# Minibinder variants against a YhcG N-terminal domain-containing protein

A tryptophan near the C-terminus stands out in the aromatic-rich, largely helical site on this target, a bacterial YhcG N-terminal domain-containing protein.

Target sequence: MTTYIDEIRGILASARQNAFNAVNTAMVEAYWLIGKRIIEQEQHGEDRAVYGEGILKELSKALTTEFGRGFSYANLRNFRQFYLTYRDDKICYTLCSKLAWSQYKYFLLS

Starting minibinder, 86 residues: QEYRLGGYTVRKLQVLVDAMFEASLFQLGIDSDSDDPELLKAAREKFKPRNLSPEELEVGKEIERIKKEEGFKAGLEFFREVLRAQ

The two are predicted to dock like this:
Amino acid sequence: MTTYIDEIRGILASARQNAFNAVNTAMVEAYWLIGKRIIEQEQHGEDRAVYGEGILKELSKALTTEFGRGFSYANLRNFRQFYLTYRDDKICYTLCSKLAWSQYKYFLLS
Amino acid sequence: QEYRLGGYTVRKLQVLVDAMFEASLFQLGIDSDSDDPELLKAAREKFKPRNLSPEELEVGKEIERIKKEEGFKAGLEFFREVLRAQ
Repeated sequence: MTTYIDEIRGILASARQNAFNAVNTAMVEAYWLIGKRIIEQEQHGEDRAVYGEGILKELSKALTTEFGRGFSYANLRNFRQFYLTYRDDKICYTLCSKLAWSQYKYFLLS
Repeated sequence: QEYRLGGYTVRKLQVLVDAMFEASLFQLGIDSDSDDPELLKAAREKFKPRNLSPEELEVGKEIERIKKEEGFKAGLEFFREVLRAQ
């Protein structure tokens, strides 16, 4: 195996990793938006506590049917909490890029 | 008492890290309720910033060394200094 072939393999691996990171960021933004839309739906109900639980269970069933895993009731509650936690912040590419360092430092090193 | 880093509490940062990890599980086709430790380990490895510059990699190694030798709080303070210098 020549050195230039190894360099080309590195270029391809880096491109695949960059694409994975870009999709990851887009999905994080989607989760925030999903959480936002859930809160907005709950604000239109007559009994927010009762309608909130029913909304999440109904949504989980519908999304699991269409998209498969990743939309359990627990995950939708987490997306709802994600929005509430970051309600006053703009979720964007720059913030997620800085938090790739935070993931490496806190999630993997803890 | 909460630690703060870059204007965010540690709890607030953890919530974002959890969302990013969930996004990685989704891309890898891994159920977050899975009890297969090898699949979860593979997903955690995708969080590693494998394409960091050599300088950034050395900063990450230094953070890990400080955490091991001086404790979690000291590692956070060094990380905070790195972010501020950017």

That tryptophan is target W101. The starting binder laid helix 1 across target residues including F20, N24, F82 and Y86, while helices 2 and 4 reached the target's C-terminal helix. All structures and binding effects here were computed, and none was measured.

## 1. A19M and M20L

In binder helix 1, A19 touched target F82, while M20 rested on target V28 and C96 and made a backbone hydrogen bond to N24. The model's output for the pair was improved binding, and both mutations were carried forward.

M19 reached target V28, Y31 and F79 as well as F82. L20 kept the V28 contact and the hydrogen bond, exchanging C96 for A100. Methionine probably filled the aromatic pocket better than alanine, though this design could not separate the mutations.

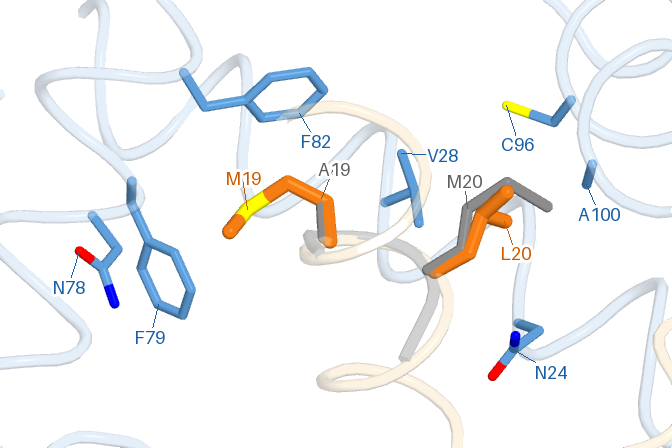
A19M and M20L near target N24, V28, F79 and F82, with old side chains gray, new ones orange and target residues blue. The close-ups each come from a single predicted structure, whose polar contacts are dashed; a bond that most other predictions lack is treated as absent in the text.

## 2. K67F

K67, in binder helix 3, hydrogen-bonded to the backbone of target Y106 and touched S110. Predicted binding was greatly diminished by phenylalanine here, so lysine stayed.

The model could not place this binder reliably. A likely reason is that exposed carbonyls at the end of a helix suit a hydrogen-bond donor, which the phenyl ring lacks.

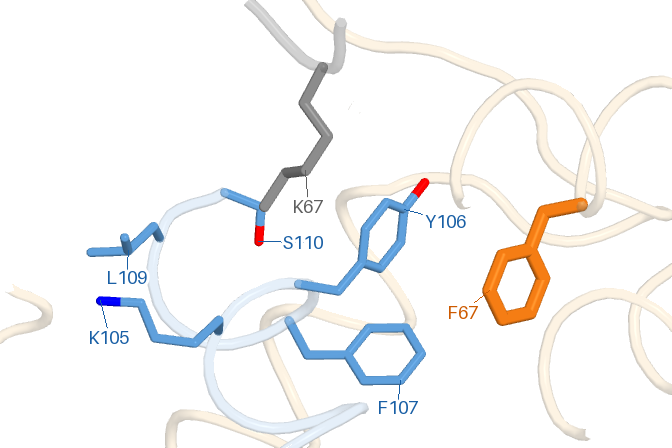
K67F laid onto the earlier pose, near target Y106, F107 and S110.

## 3. V15N and F72W

Binder V15, in helix 1, lay against target F82, and binder F72, in helix 4, against target F107. The double variant was predicted to bind far less tightly than the best design so far and was dropped.

No dependable complex emerged. Either a polar amide on a hydrophobic surface or an oversized ring beside F107 could have been responsible.

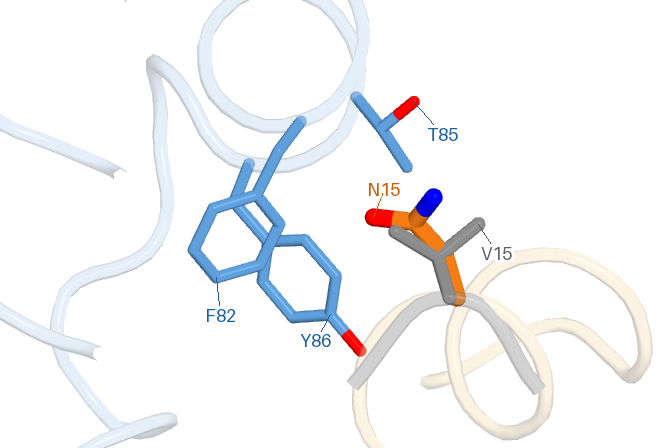
V15N with target F82, T85 and Y86.

## 4. K12Q

K12, in binder helix 1, touched target T85 and Y86, with a backbone hydrogen bond to Y86 and a salt bridge to D89. When K12Q was modeled, the complex was destabilized, and lysine was retained.

Glutamine preserved the packing and the backbone bond but lost the salt bridge, suggesting that the positive charge mattered.

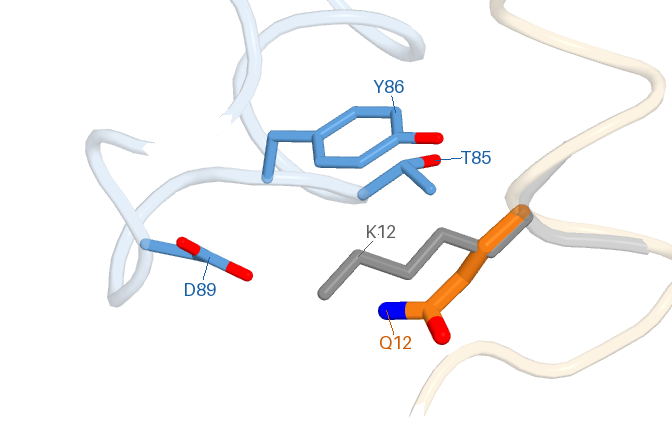
K12Q beside target T85, Y86 and D89.

## 5. S32N

S32, in the loop after binder helix 1, only grazed target N75. Under S32N, the predicted interaction was essentially unaffected, and serine stayed.

Asparagine found no lasting partner, although binder I63 and K67 gained contacts with target F107. Exchanging small polar residues at so marginal a contact probably mattered little.

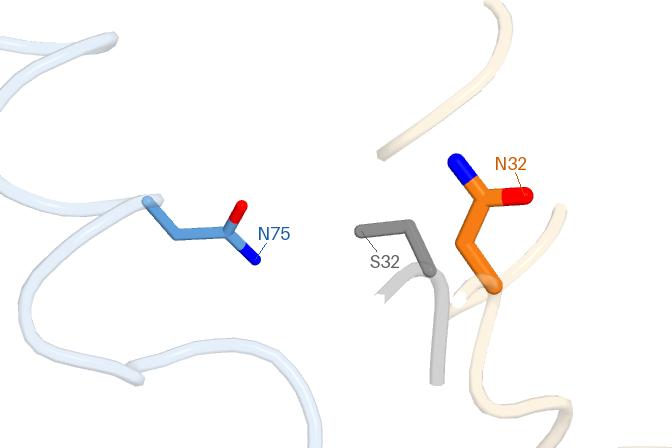
S32N near target N75.

## 6. V17W

V17, in binder helix 1, sat against target Y104 and L108. The model reported impaired binding for V17W, which was set aside.

Tryptophan kept only Y104, and the binder shifted, its L16 leaving target Y86 for L95 and L99. The large indole may have displaced the helix from a seat that suited valine.

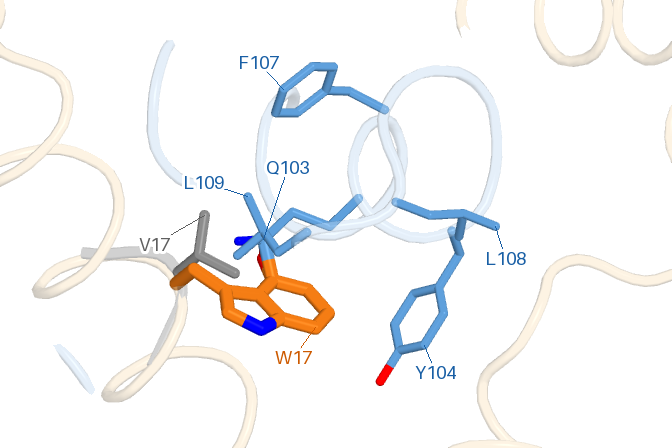
V17W with target Y104, F107 and L108.

## 7. F26I and E56Y

Binder F26, in helix 1, contacted target M27 and F71, while binder E56, in helix 3, had no consistent partner. Computed binding was sharply diminished by the pair, and neither mutation was kept.

The binder's position became uncertain. Losing the ring against M27 and F71 is a plausible cause, but an effect of E56Y could not be excluded.

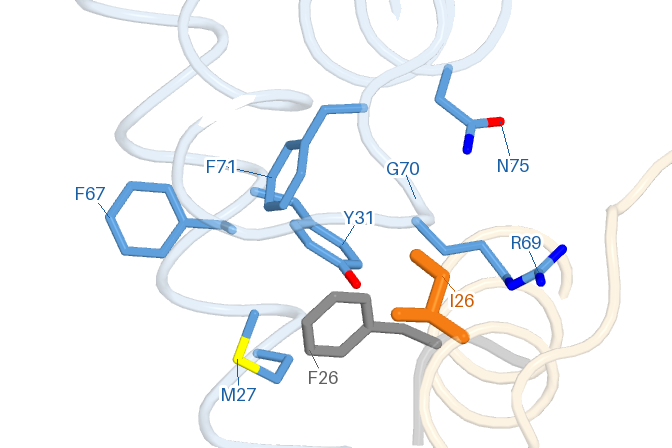
F26I near target M27, Y31 and F71.

## 8. E64L and F72S

E64, in binder helix 3, touched target L109, and F72, in binder helix 4, touched target F107. Taken together, the mutations gave a design expected to bind much less tightly than the best design so far, and both were discarded.

There was no trustworthy pose to inspect. Serine may have left F107 uncovered, or leucine may have disturbed a polar edge of the binder.

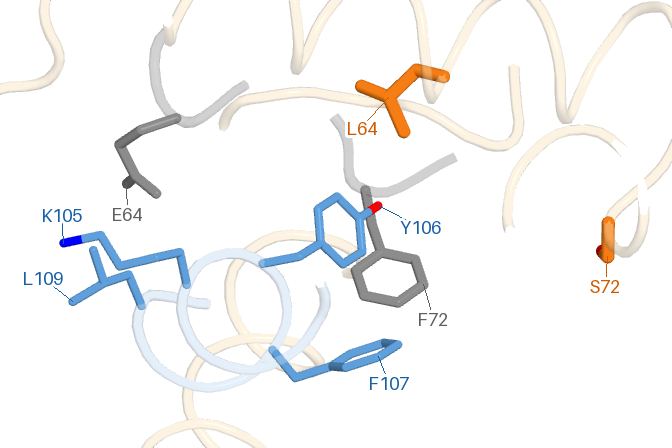
E64L and F72S laid onto the earlier pose, near target F107 and L109.

## 9. P49K

P49, at the end of binder helix 2, rested against target W101. When P49K was modeled, the complex was strongly stabilized, and this became the best design so far.

Lysine itself made no persistent contact. Instead the pose shifted, bringing binder L16 onto target L95, binder R50 onto target F20, and binder S32 into a hydrogen bond with target N75. The benefit was probably indirect: proline restricts the backbone, and replacing it may have let the binder settle differently.

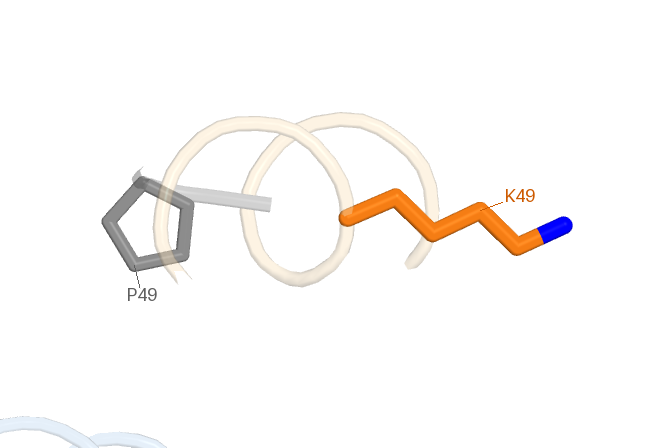
P49K, with the old binder laid onto the new pose.

## 10. M19F and R50V

M19, in binder helix 1, lay among target V28, Y31, N78, F79 and F82, while binder loop residue R50 touched target Q17 and F20. Under this variant, the predicted interaction was heavily disfavored, and neither mutation was adopted.

F19 lost V28, and V50 made only a backbone hydrogen bond to Q17. Binder L16 also lost target F82, and binder L20 its bond to target N24. A rigid ring may have fitted the pocket poorly, though losing arginine's reach could also have contributed.

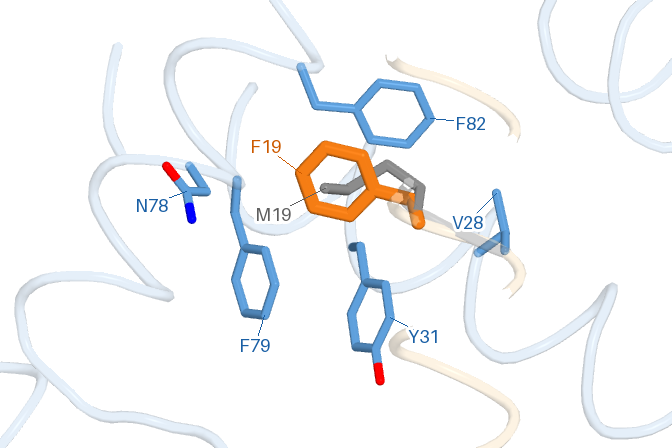
M19F among target V28, Y31, N78, F79 and F82.

## 11. L20M

L20, in binder helix 1, contacted target V28 and W101 and made a backbone hydrogen bond to N24. The model's output for restoring methionine was improved binding, and the mutation was carried forward.

M20 kept the same partners. Binder Y8 gained target T94 and binder Q14 gained target L108, while binder S24 and Q27 lost hydrogen bonds to target N24. This mixed exchange offered no clear explanation, although flexible methionine may have fitted better against the tryptophan.

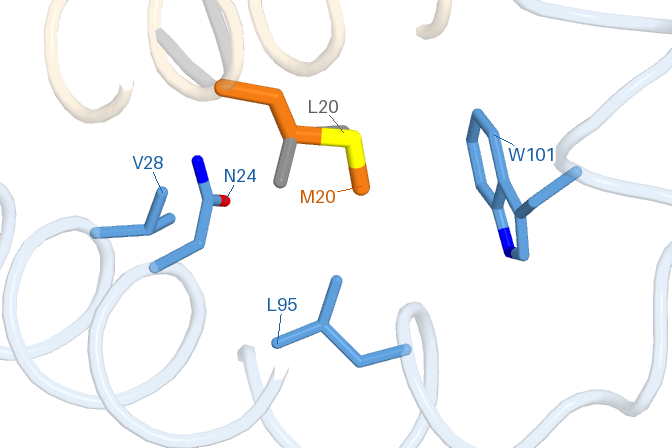
L20M with target N24, V28, L95 and W101.

## 12. F79L

The binder's F79, in helix 4, lay against target Q103, Y104 and F107. Predicted binding was about the same with leucine, so phenylalanine remained.

L79 lost Y104 but held Q103 and F107, and binder I63 and E64 picked up contacts nearby. A smaller hydrophobic side chain apparently sufficed.

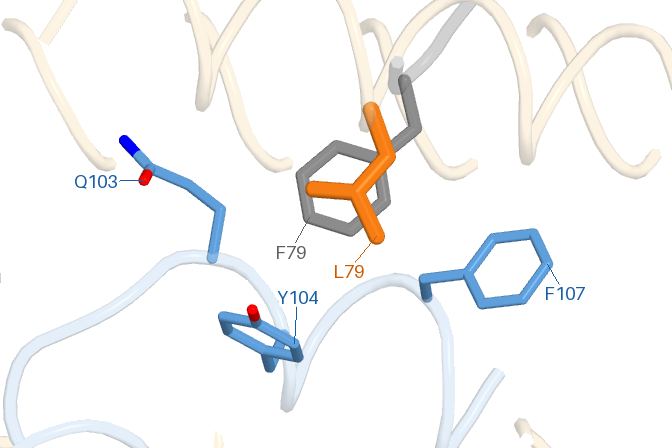
Binder F79L beside target Q103, Y104 and F107.

## 13. F72V

F72, in binder helix 4, still met target F107. Taken alone, F72V was predicted to bind less tightly than the best design so far and was not kept.

Valine made no steady contact, and binder Q14 lost target L108. It was probably too short to reach F107. Changing F72 may therefore have contributed to the outcomes of designs 3 and 8.

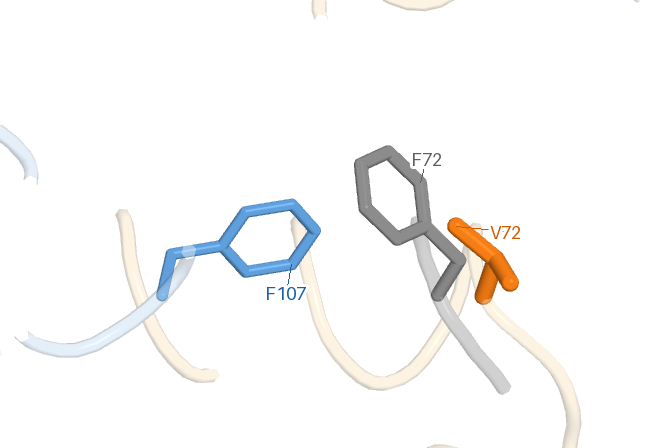
F72V near target F107.

## 14. L57F

L57, in binder helix 3, touched target Y106. When L57F was modeled, the complex was destabilized, and leucine stayed.

The new ring did not stack on Y106 or settle against any other target residue, and binder Y8 and Q14 lost their contacts with target T94 and L108. Leucine's shape may have suited this edge better.

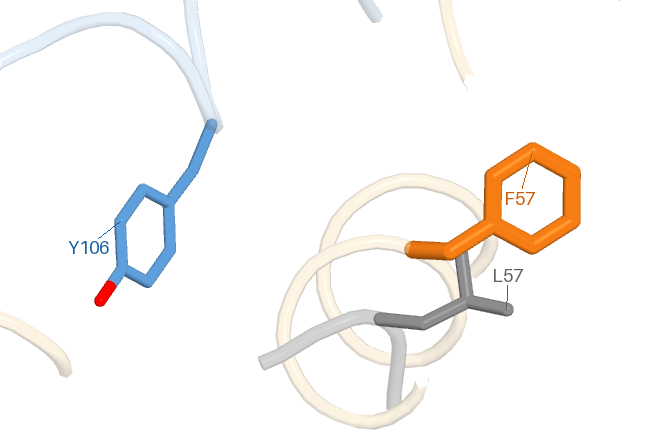
L57F near target Y106.

## 15. K67I

K67, in binder helix 3, now lay along target F107 and hydrogen-bonded to the backbones of F107 and S110. Under K67I, the computed interaction was disfavored, so lysine was retained.

Isoleucine made only glancing contact with F107 and no hydrogen bonds. Together with K67F, this suggested that hydrophobic bulk could not replace a long donor at the target's helix end.

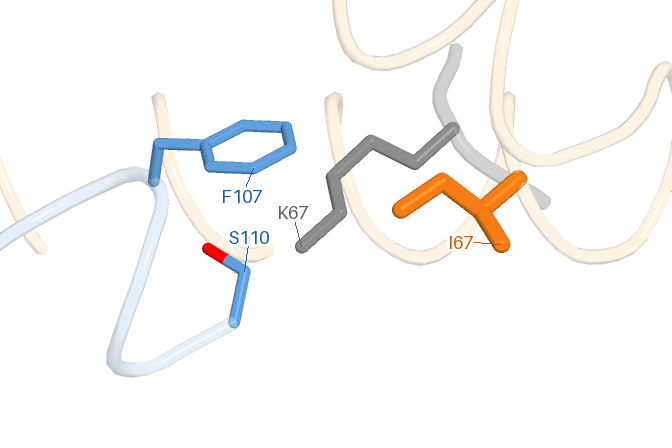
K67I with target F107 and S110.

## 16. N51I

N51, in the loop after binder helix 2, touched and hydrogen-bonded to target Q17. The model indicated impaired binding for N51I, and it was dropped.

Isoleucine moved to target W101 and L109 and made a backbone hydrogen bond to K105. These gains apparently did not repay the loss of the polar link to Q17 and of contacts made by binder Y8 and Q14.

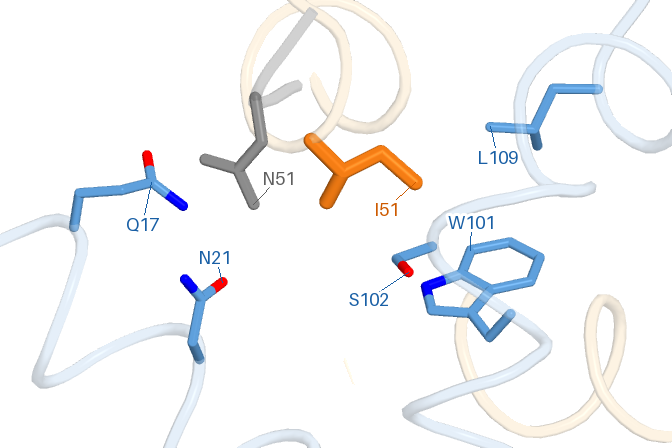
N51I with target Q17, W101 and L109.

## 17. K12R and G29A

K12, in binder helix 1, engaged target T85, Y86 and D89, while binder loop residue G29 made a backbone hydrogen bond to target R69. Modeled binding was greatly diminished by the pair, and neither mutation was carried forward.

No reliable arrangement was found. Arginine kept the charge but may have had an unsuitable shape, or alanine may have strained a turn that needed glycine.

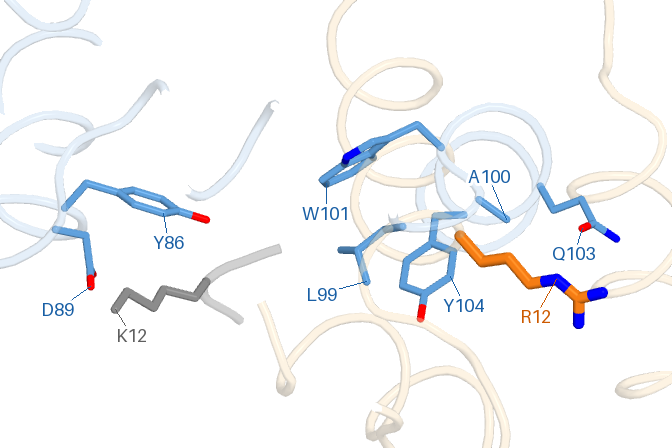
K12R laid onto the earlier pose, near target Y86, D89 and W101.

## 18. A23L

A23, in binder helix 1, sat against target N24. On its own, A23L gave a design expected to bind far less tightly than the best design so far, and alanine stayed.

Leucine added contacts with target M27 and Y31, but binder M20 lost its bond to target N24, and binder E22 lost target Y31 and N75. The extra bulk probably wedged its neighbors away from their partners.

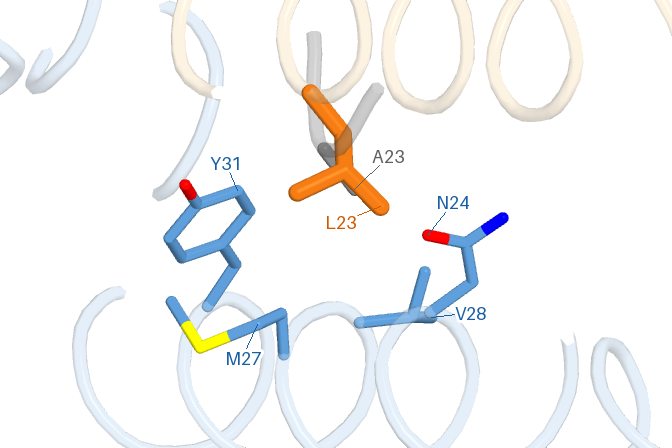
A23L among target N24, M27, V28 and Y31.

## 19. Q86T

Q86, at the binder's C-terminus, hydrogen-bonded to target Q103. When Q86T was modeled, the complex was about as stable as before, and glutamine was kept.

Threonine had no regular contact with the target. A hydrogen bond from a presumably mobile chain end seems to have contributed little.

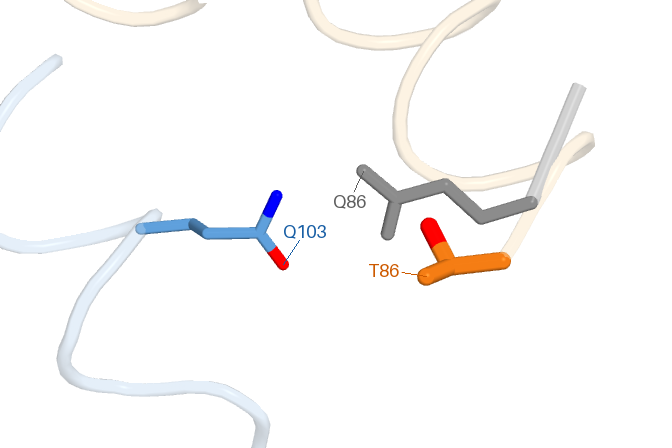
Binder Q86T near target Q103.

## The best design and what the target wants

Design 11 was the best overall. It ranked far above the start, with a confidently predicted interface, and differed from it only by A19M and P49K. Because reversing M20L helped, A19M probably supplied the gain in design 1, although that reversal was tested after the pose had shifted.

Final sequence: QEYRLGGYTVRKLQVLVDMMFEASLFQLGIDSDSDDPELLKAAREKFKKRNLSPEELEVGKEIERIKKEEGFKAGLEFFREVLRAQ

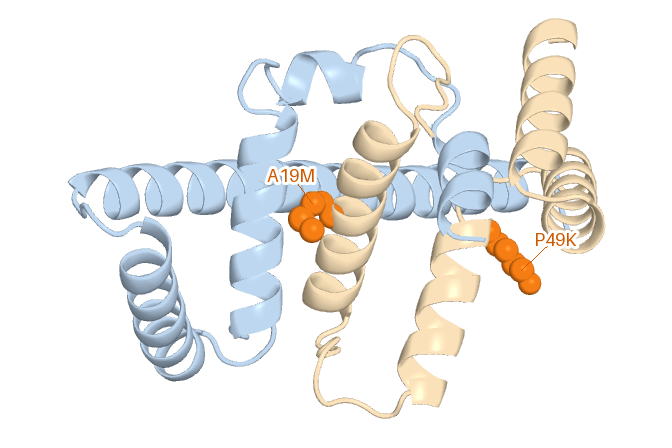
The whole final complex, with the target pale blue, the binder pale orange, and binder M19 and K49 as orange spheres.

The predictions favor a binder whose helix 1 presents closely fitted hydrophobic side chains: M19 among target Y31, F79 and F82, and M20 against target V28 and W101. Binder V15, L16 and F26 extended this face, though none was tested alone. Compact residues are preferred at binder positions 17 and 23, where added bulk was costly.

On the target's C-terminal helix, the predictions favor binder F72 against target F107 and binder L57 against target Y106, while binder position 79 accepts phenylalanine or leucine. They also favor specific polar links, from binder K12 to target D89, binder N51 to target Q17, and binder K67 to the target's terminal backbone. Lysine is preferred to proline at binder position 49, probably for backbone freedom, whereas positions 32 and 86 tolerated the polar exchanges tried.

The predictions argue against removing the charge at binder position 12, replacing N51 or K67 with hydrophobic residues, or enlarging a snug side chain at the expense of its neighbors' contacts.